# Mutating a minibinder against glutaminyl-tRNA synthetase

Target, glutaminyl-tRNA synthetase: MQTKKYSSYAQIDSELEILKIEKEISYQKLVLSVQKTKESFSISNVSTTVFDTIKSTFFSSYSAIFRLLIPIIIKWFINKKRGN

Starting minibinder: WPLSVLKLLGRMVSQVKENKKENQRYSNKMNKVIADAIATFKLSDGELDKLMSYKKDVEKQDKEVPDMLKDFYSKAGKRGTALSIALIIQLNN

This is the structural model for those sequences.
């Protein structure tokens, strides 16, 4: 009496293949995002002074600086999601 | 600190979180589909092996994400790596 979910093994295999492809697309989006971020750091190699400043800040007062940056970064994520 | 770098880093962390969410969604749907198939059909050993291969693909990809992050950390240097780790930990909490 239940509605037939699948009439054959081929339908099951196709549905799993679609799910696999969807998962692979999500993975490739992550790969691209990591690569773009790596390229940003490489292009910014002229920013050695910025890196030295961050290094000193992290070693001197990691917890304090981290607490200041988290709300700012979170606001950027929230603003992006809301189209700002 | 350049705002564009922080924005890209934030996008990367968001994509890590989205990938974890998608992995769970895929796993939940896959387990349901496999359970329905076993309940509905008499599967051959070959058919069952094929269905189980989808579980192995998820496990392989899940292992690749940590390796990709390790590669990012080594290429970004200690400064970028420290900030990236802090952001990932915060977003996962």
């Amino acid at each position: 009496m239940q509605t037939k979910k699948y009439s054959s093994y081929a339908q099951i295999d196709s549905e799993l293949e679609i799910l696999k492809i969807e998962k692979e697309i999500s993975y490739q989006k992550l790969v691209l995002s990591v690569q773009k971020t790596k390229e940003s750091f490489s292009i910014s190699n002229v920013s050695t002074t910025v890196f030295d400043t961050i290094k000193s800040t992290f070693f001197s007062s990691y917890s304090a600086i981290f607490r200041l940056l988290i709300p700012i970064i979170i606001k950027w994520f929230i603003n992006k999601k809301r189209g700002n | 600190w350049p705002l564009s770098v922080l924005k890209l880093l934030g996008r990367m962390v968001s994509q890590v979180k989205e990938n974890k969410k998608e992995n769970q969604r895929y796993s939940n749907k896959m387990n349901k589909v496999i359970a329905d198939a076993i309940a509905t059909f008499k599967l051959s050993d070959g058919e069952l092996d094929k269905l189980m291969s989808y579980k192995k693909d998820v496990e392989k990809q899940d292992k690749e994400v940590p390796d990709m992050l390790k590669d990012f950390y080594s290429k970004a240097g200690k400064r970028g790596t420290a900030l990236s780790i802090a952001l990932i930990i915060q977003l996962n909490n």

All the structures and outcomes here are computed predictions, and none has been checked by experiment.

1. Q: If I introduce V5M, does predicted binding go down? A: No, it holds about steady. The starting design has no reliably modelled position on the target. In the candidate, Met5 in the binder's first helix lies against target Ser40 and Phe41, but this brings no clear benefit, and the starting design remains the parent.

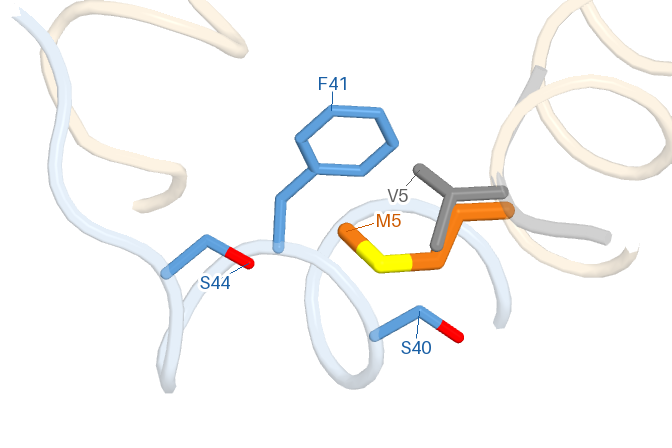
V5M near target Ser40, Phe41 and Ser44, with the old side chain in gray, the new one in orange and target residues in blue. Only one of the repeated predictions is pictured each time, with dashes for its possible hydrogen bonds; some don't hold up in repeat predictions, and the text doesn't count them.

2. Q: In what direction, if any, would L8S move binding? A: It is predicted to stay put. A hydrophobic side chain in the first helix becomes small and polar, but neither version docks convincingly, so there are no contacts to compare. The parent is kept.

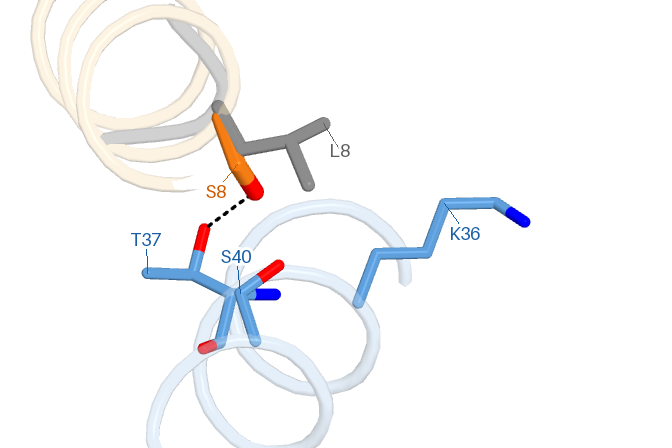
L8S with target Lys36, Thr37 and Ser40.

3. Q: After D62K, does the binder bind more or less avidly? A: Apparently neither; modelled binding looks unchanged. Reversing this charge in the second helix leaves the binder's placement as uncertain as before, and the mutation is set aside.

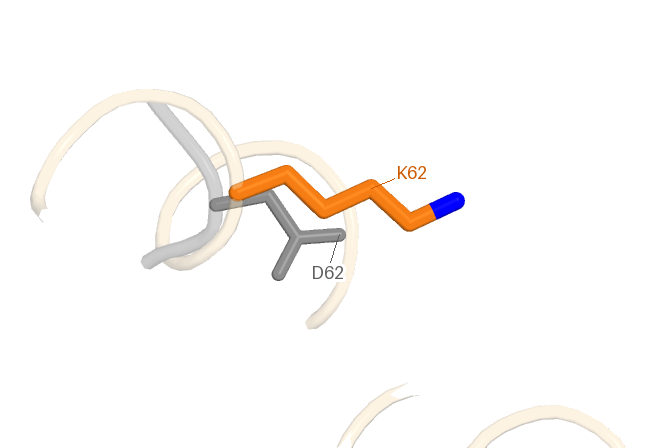
D62K, with no target residue near enough to draw.

4. Q: Can you tell me how binding shifts, if at all, with Y26S+Y54L? A: The prediction shifts downward, so the parent stays. Each helix loses a tyrosine, one to a small polar residue and one to an aliphatic one. The lost aromatic surface may matter, but no trustworthy complex shows this, and the two effects cannot be separated.

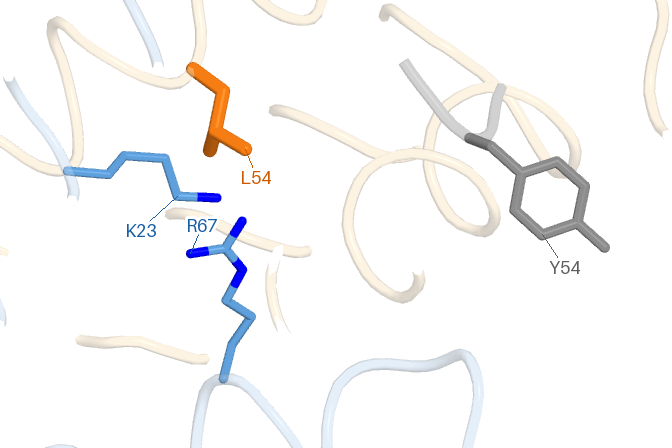
Y54L with target Lys23 and Arg67.

5. Q: Is this binder improved by K50F? A: It appears not; predicted binding worsens. An aromatic ring replaces a flexible, positive side chain in the second helix. Neither design has a settled position on the target, so contacts cannot explain the decline. The candidate is dropped.

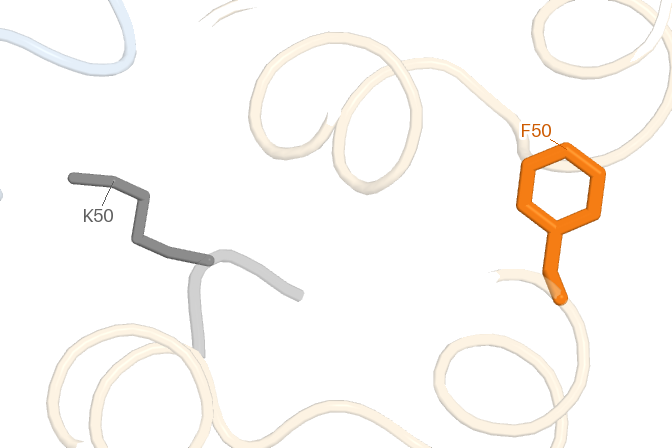
K50F, with no target residue within drawing distance.

6. Q: If I introduce Y26Q+R79H, does binding go down? A: Yes, it is expected to drop, and the parent is retained. These mutations, one in each helix, leave the docking unresolved. Binder Tyr26 has again become a nonaromatic residue in a poorer candidate, which hints that its ring is useful, although the accompanying mutation could be responsible each time.

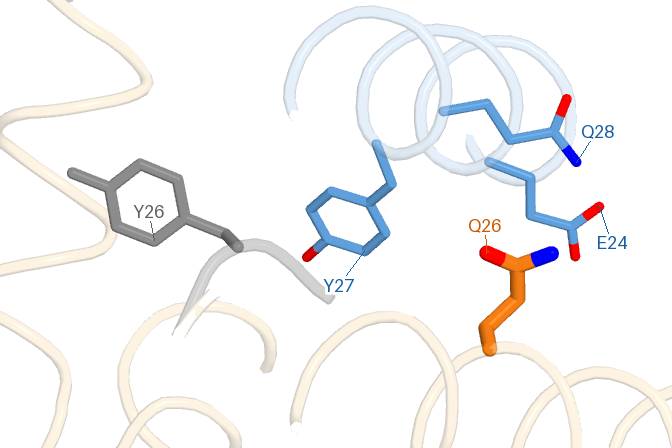
Y26Q with target Glu24, Tyr27 and Gln28.

7. Q: Which way, if any, would L87V move binding? A: Neither way, by the prediction. With this shorter, branched side chain in the second helix, binder Val87 makes no lasting contact with the target, which fits the neutral result. The parent is unchanged.

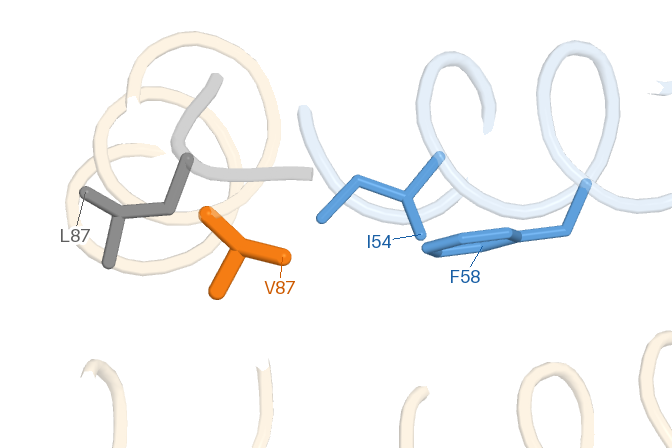
L87V with target Ile54 and Phe58.

8. Q: After K20A, does the binder hold the target more or less avidly? A: Far more avidly, the model suggests. Where the parent has no dependable placement, the candidate sets Ala20 of its first helix against target Leu30. A methyl group suits that hydrophobic neighbour, whereas a long, charged lysine is probably hard to fit there and costly to bury. Alanine also favors helix formation. This candidate becomes the parent.

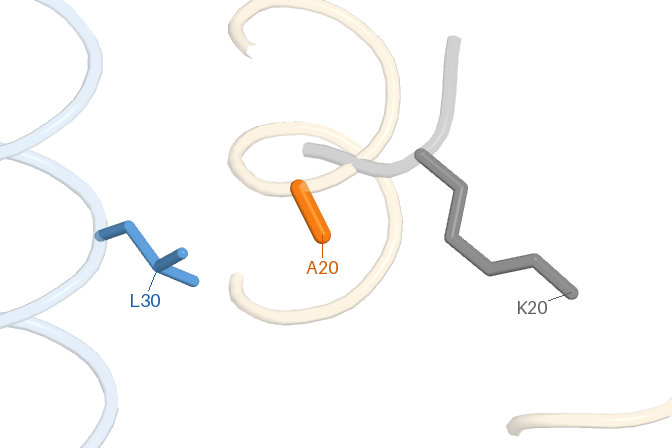
K20A with target Leu30.

9. Q: How does binding shift, if at all, with V5L+L9Y? A: It shows no real computed shift. In the binder's first helix, Leu5 reaches target Phe41 where Val5 has no stable partner, and Tyr9 keeps Leu9's contact with that ring while adding target Thr37. Binder Arg79 also meets target Ser42 and Val46, and binder Ile88 meets target Ile72. Extra contacts evidently need not make a better design, and the K20A parent stays.

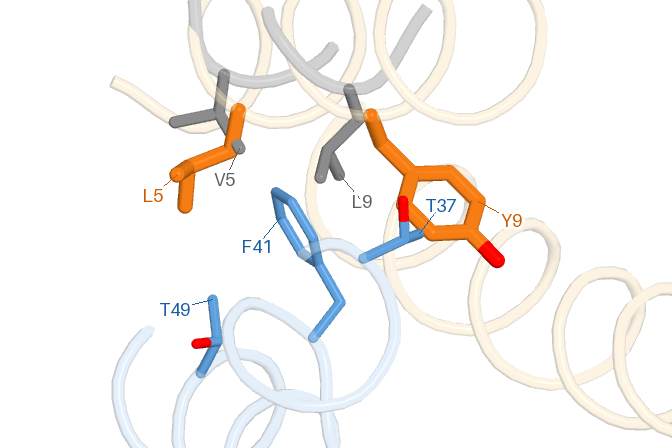
V5L+L9Y with target Thr37, Phe41 and Thr49.

10. Q: Is the binder improved by F41M+E47Q? A: It appears not; predicted binding hardly changes. In the binder's loop, Phe41 touches target Tyr6, Ser7, Ser8 and Ile12, while Met41 keeps only Ser8 and Ile12. In the second helix, binder Gln47 still rests on target Tyr9 but lacks Glu47's backbone hydrogen bond to it. Those lost contacts seem dispensable or compensated. Neither mutation is kept.

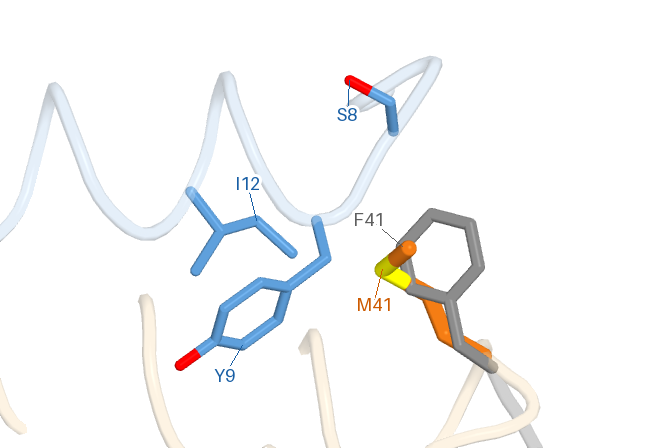
F41M with target Ser8, Tyr9 and Ile12.

11. Q: If I introduce V5M+E47Q, does binding fall? A: No, it holds steady in the model. Binder Met5, like Val5, finds no persistent partner. Binder Gln47 this time preserves both the packing and the backbone hydrogen bond with target Tyr9, suggesting that neither needs glutamate's charge. The parent remains.

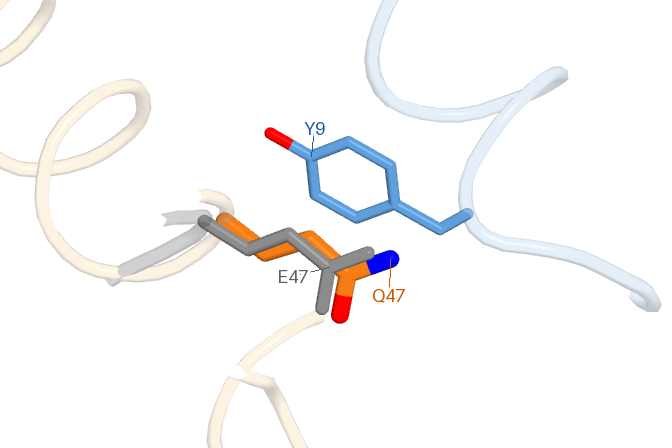
E47Q with target Tyr9.

12. Q: In what direction, if any, would Y26F move binding? A: It is expected to stay level. Either ring in the first helix lies against target Leu19, Glu22, Lys23 and Ser26, so the hydroxyl seems unnecessary for this packing. A new contact between binder Arg79 and target Ser42 brings no evident gain, and the parent keeps its tyrosine.

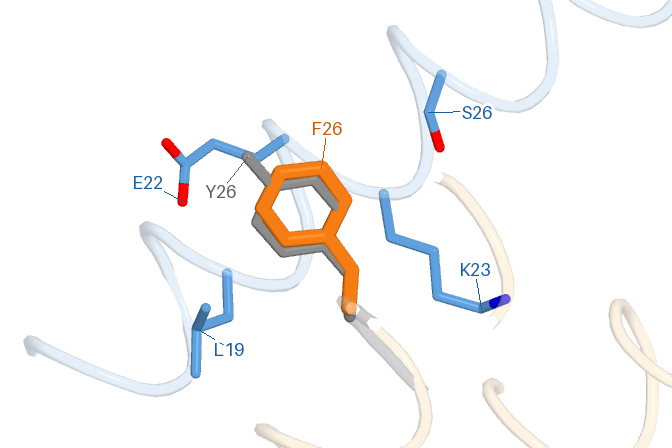
Y26F with target Leu19, Glu22, Lys23 and Ser26.

13. Q: After V5M+F41A, is binding more or less avid? A: More avid, according to the prediction. Binder position 5 still has no regular contact, while Ala41 in the loop keeps target Tyr6 and gives up Ser7, Ser8 and Ile12. Binder Lys32 and Asp36 gain hydrogen bonds to the backbone of target Gln2 and Lys4, respectively, and Asp36 also touches target Thr3. Meanwhile, binder Glu47 loses its backbone hydrogen bond to target Tyr9, and binder Lys50 its packing and salt bridge with target Asp13. A smaller loop residue may let the target's N-terminal stretch settle along the first helix. V5M is neutral in earlier candidates, but F41A is never tried alone, so the gain belongs to the pair. Both enter the new parent.

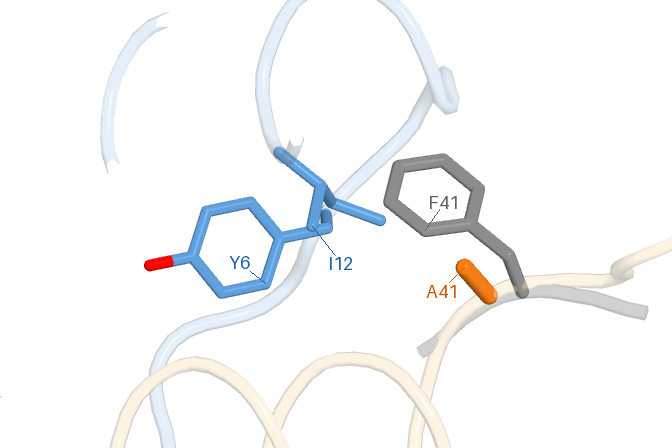
F41A with target Tyr6 and Ile12.

14. Q: Could you tell me how binding shifts, if at all, with D36Q+E47F? A: Modelled binding shifts downward. Binder Asp36, in the first helix, lies against target Thr3, Lys4 and Tyr6 and hydrogen-bonds to the Lys4 backbone; Gln36 keeps none of this. Binder Phe47 adds target Ile12 to the existing Tyr9 contact. The binder also moves: its Val33 meets target Glu15, and its Lys42 and Ser44 form backbone hydrogen bonds to target Tyr9, but its Lys32 releases target Gln2, its Thr40 loses a hydrogen bond to target Tyr6, and its Ala41 leaves that tyrosine. Losing the N-terminal stretch plausibly outweighs the gains, though either mutation could be the cause. The parent stands.

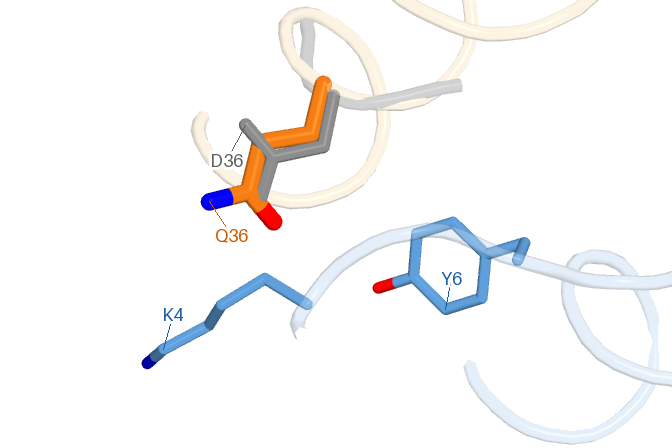
D36Q with target Lys4 and Tyr6.

15. Q: Is this binder improved by W1S? A: It appears so; predicted binding rises. Neither tryptophan nor serine at the binder's N-terminal tip touches the target consistently, so contacts do not explain the gain. A small polar residue may simply suit a free chain end better than a large hydrophobic one. This candidate becomes the parent.

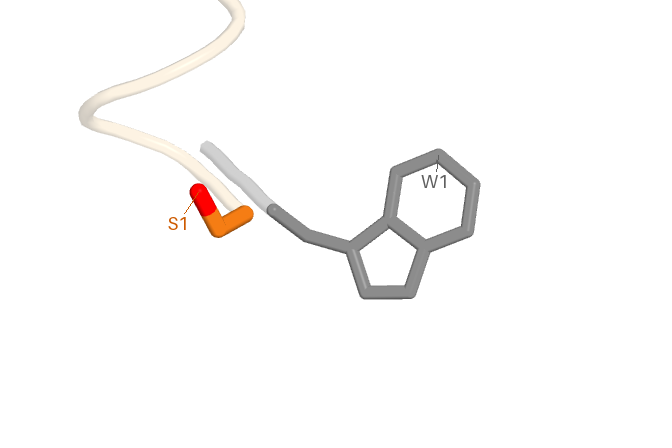
W1S, with no target residue close enough to show.

16. Q: If I introduce A37L+K50F, does binding go down? A: Yes, it is predicted to drop steeply. In the parent, Ala37 of the first helix sits against target Ile12 and Lys50 of the second against target Tyr9; the candidate no longer docks reliably. Leucine may crowd a space sized for alanine, but K50F alone also harms the starting design, so A37L cannot be singled out. Both are discarded.

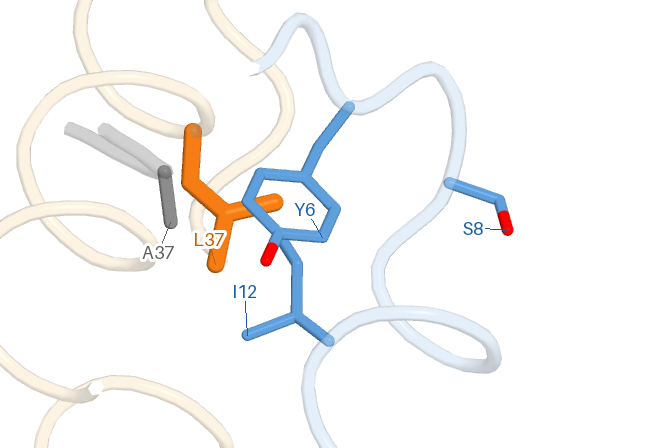
A37L laid onto the parent's pose, with target Tyr6, Ser8 and Ile12.

17. Q: Which way, if any, would I34L move binding? A: Computed binding stays about where it is. Both side chains, in the first helix, rest against target Leu16, which seems to accept either branching pattern at this size. The parent is kept.

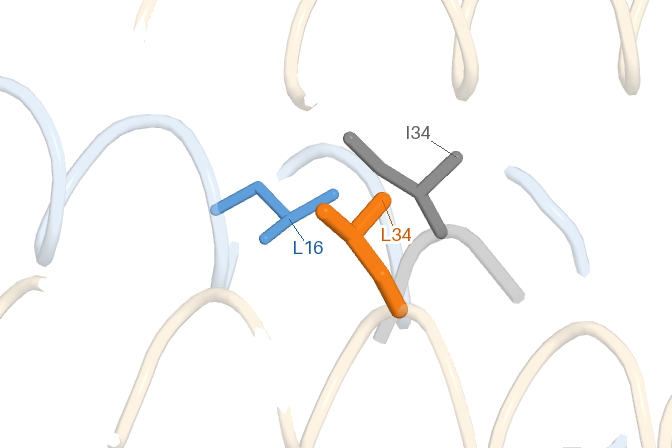
I34L with target Leu16.

The best design carries W1S+V5M+K20A+F41A and is predicted to bind far better than the start, with a confidently modelled interface: SPLSMLKLLGRMVSQVKENAKENQRYSNKMNKVIADAIATAKLSDGELDKLMSYKKDVEKQDKEVPDMLKDFYSKAGKRGTALSIALIIQLNN

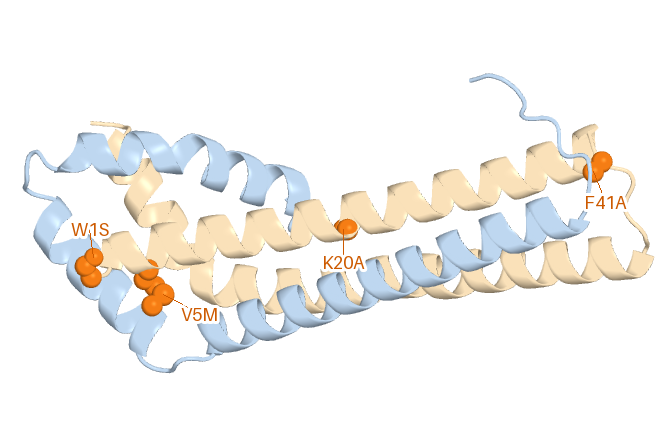
The whole final complex, with the target in pale blue, the binder in pale orange and the side chains of W1S+V5M+K20A+F41A as orange spheres.

The predictions favor two binder helices that present a long, largely hydrophobic face to this target. Binder Ala37 meets target Ile12; binder Met30, Val33 and Ile34 cover target Leu16; binder Ala20, Val65 and Met68 surround target Leu30; and binder Leu9, Met12 and Phe72 continue along the target from Val34 to Phe41. Polar contacts flank this face, including salt bridges from binder Glu22, Asp57, Asp62 and Asp71 to target Lys29, Lys20, Lys23 and Lys38, respectively, though their individual worth is not established.

The clearest preference is for small, nonpolar alanine over lysine at binder position 20. Serine is favored over tryptophan at position 1, while position 26 accepts tyrosine or phenylalanine and position 34 isoleucine or leucine. With less certainty, since the evidence comes from paired mutations, the predictions favor alanine at binder positions 37 and 41, aspartate at 36 to hold the target's N-terminal backbone, and tyrosine at 54, which hydrogen-bonds to target Asp13 and Glu17. They argue against phenylalanine at binder position 50, tentatively against removing the ring at 26, and against adding hydrophobic bulk merely to make more contacts.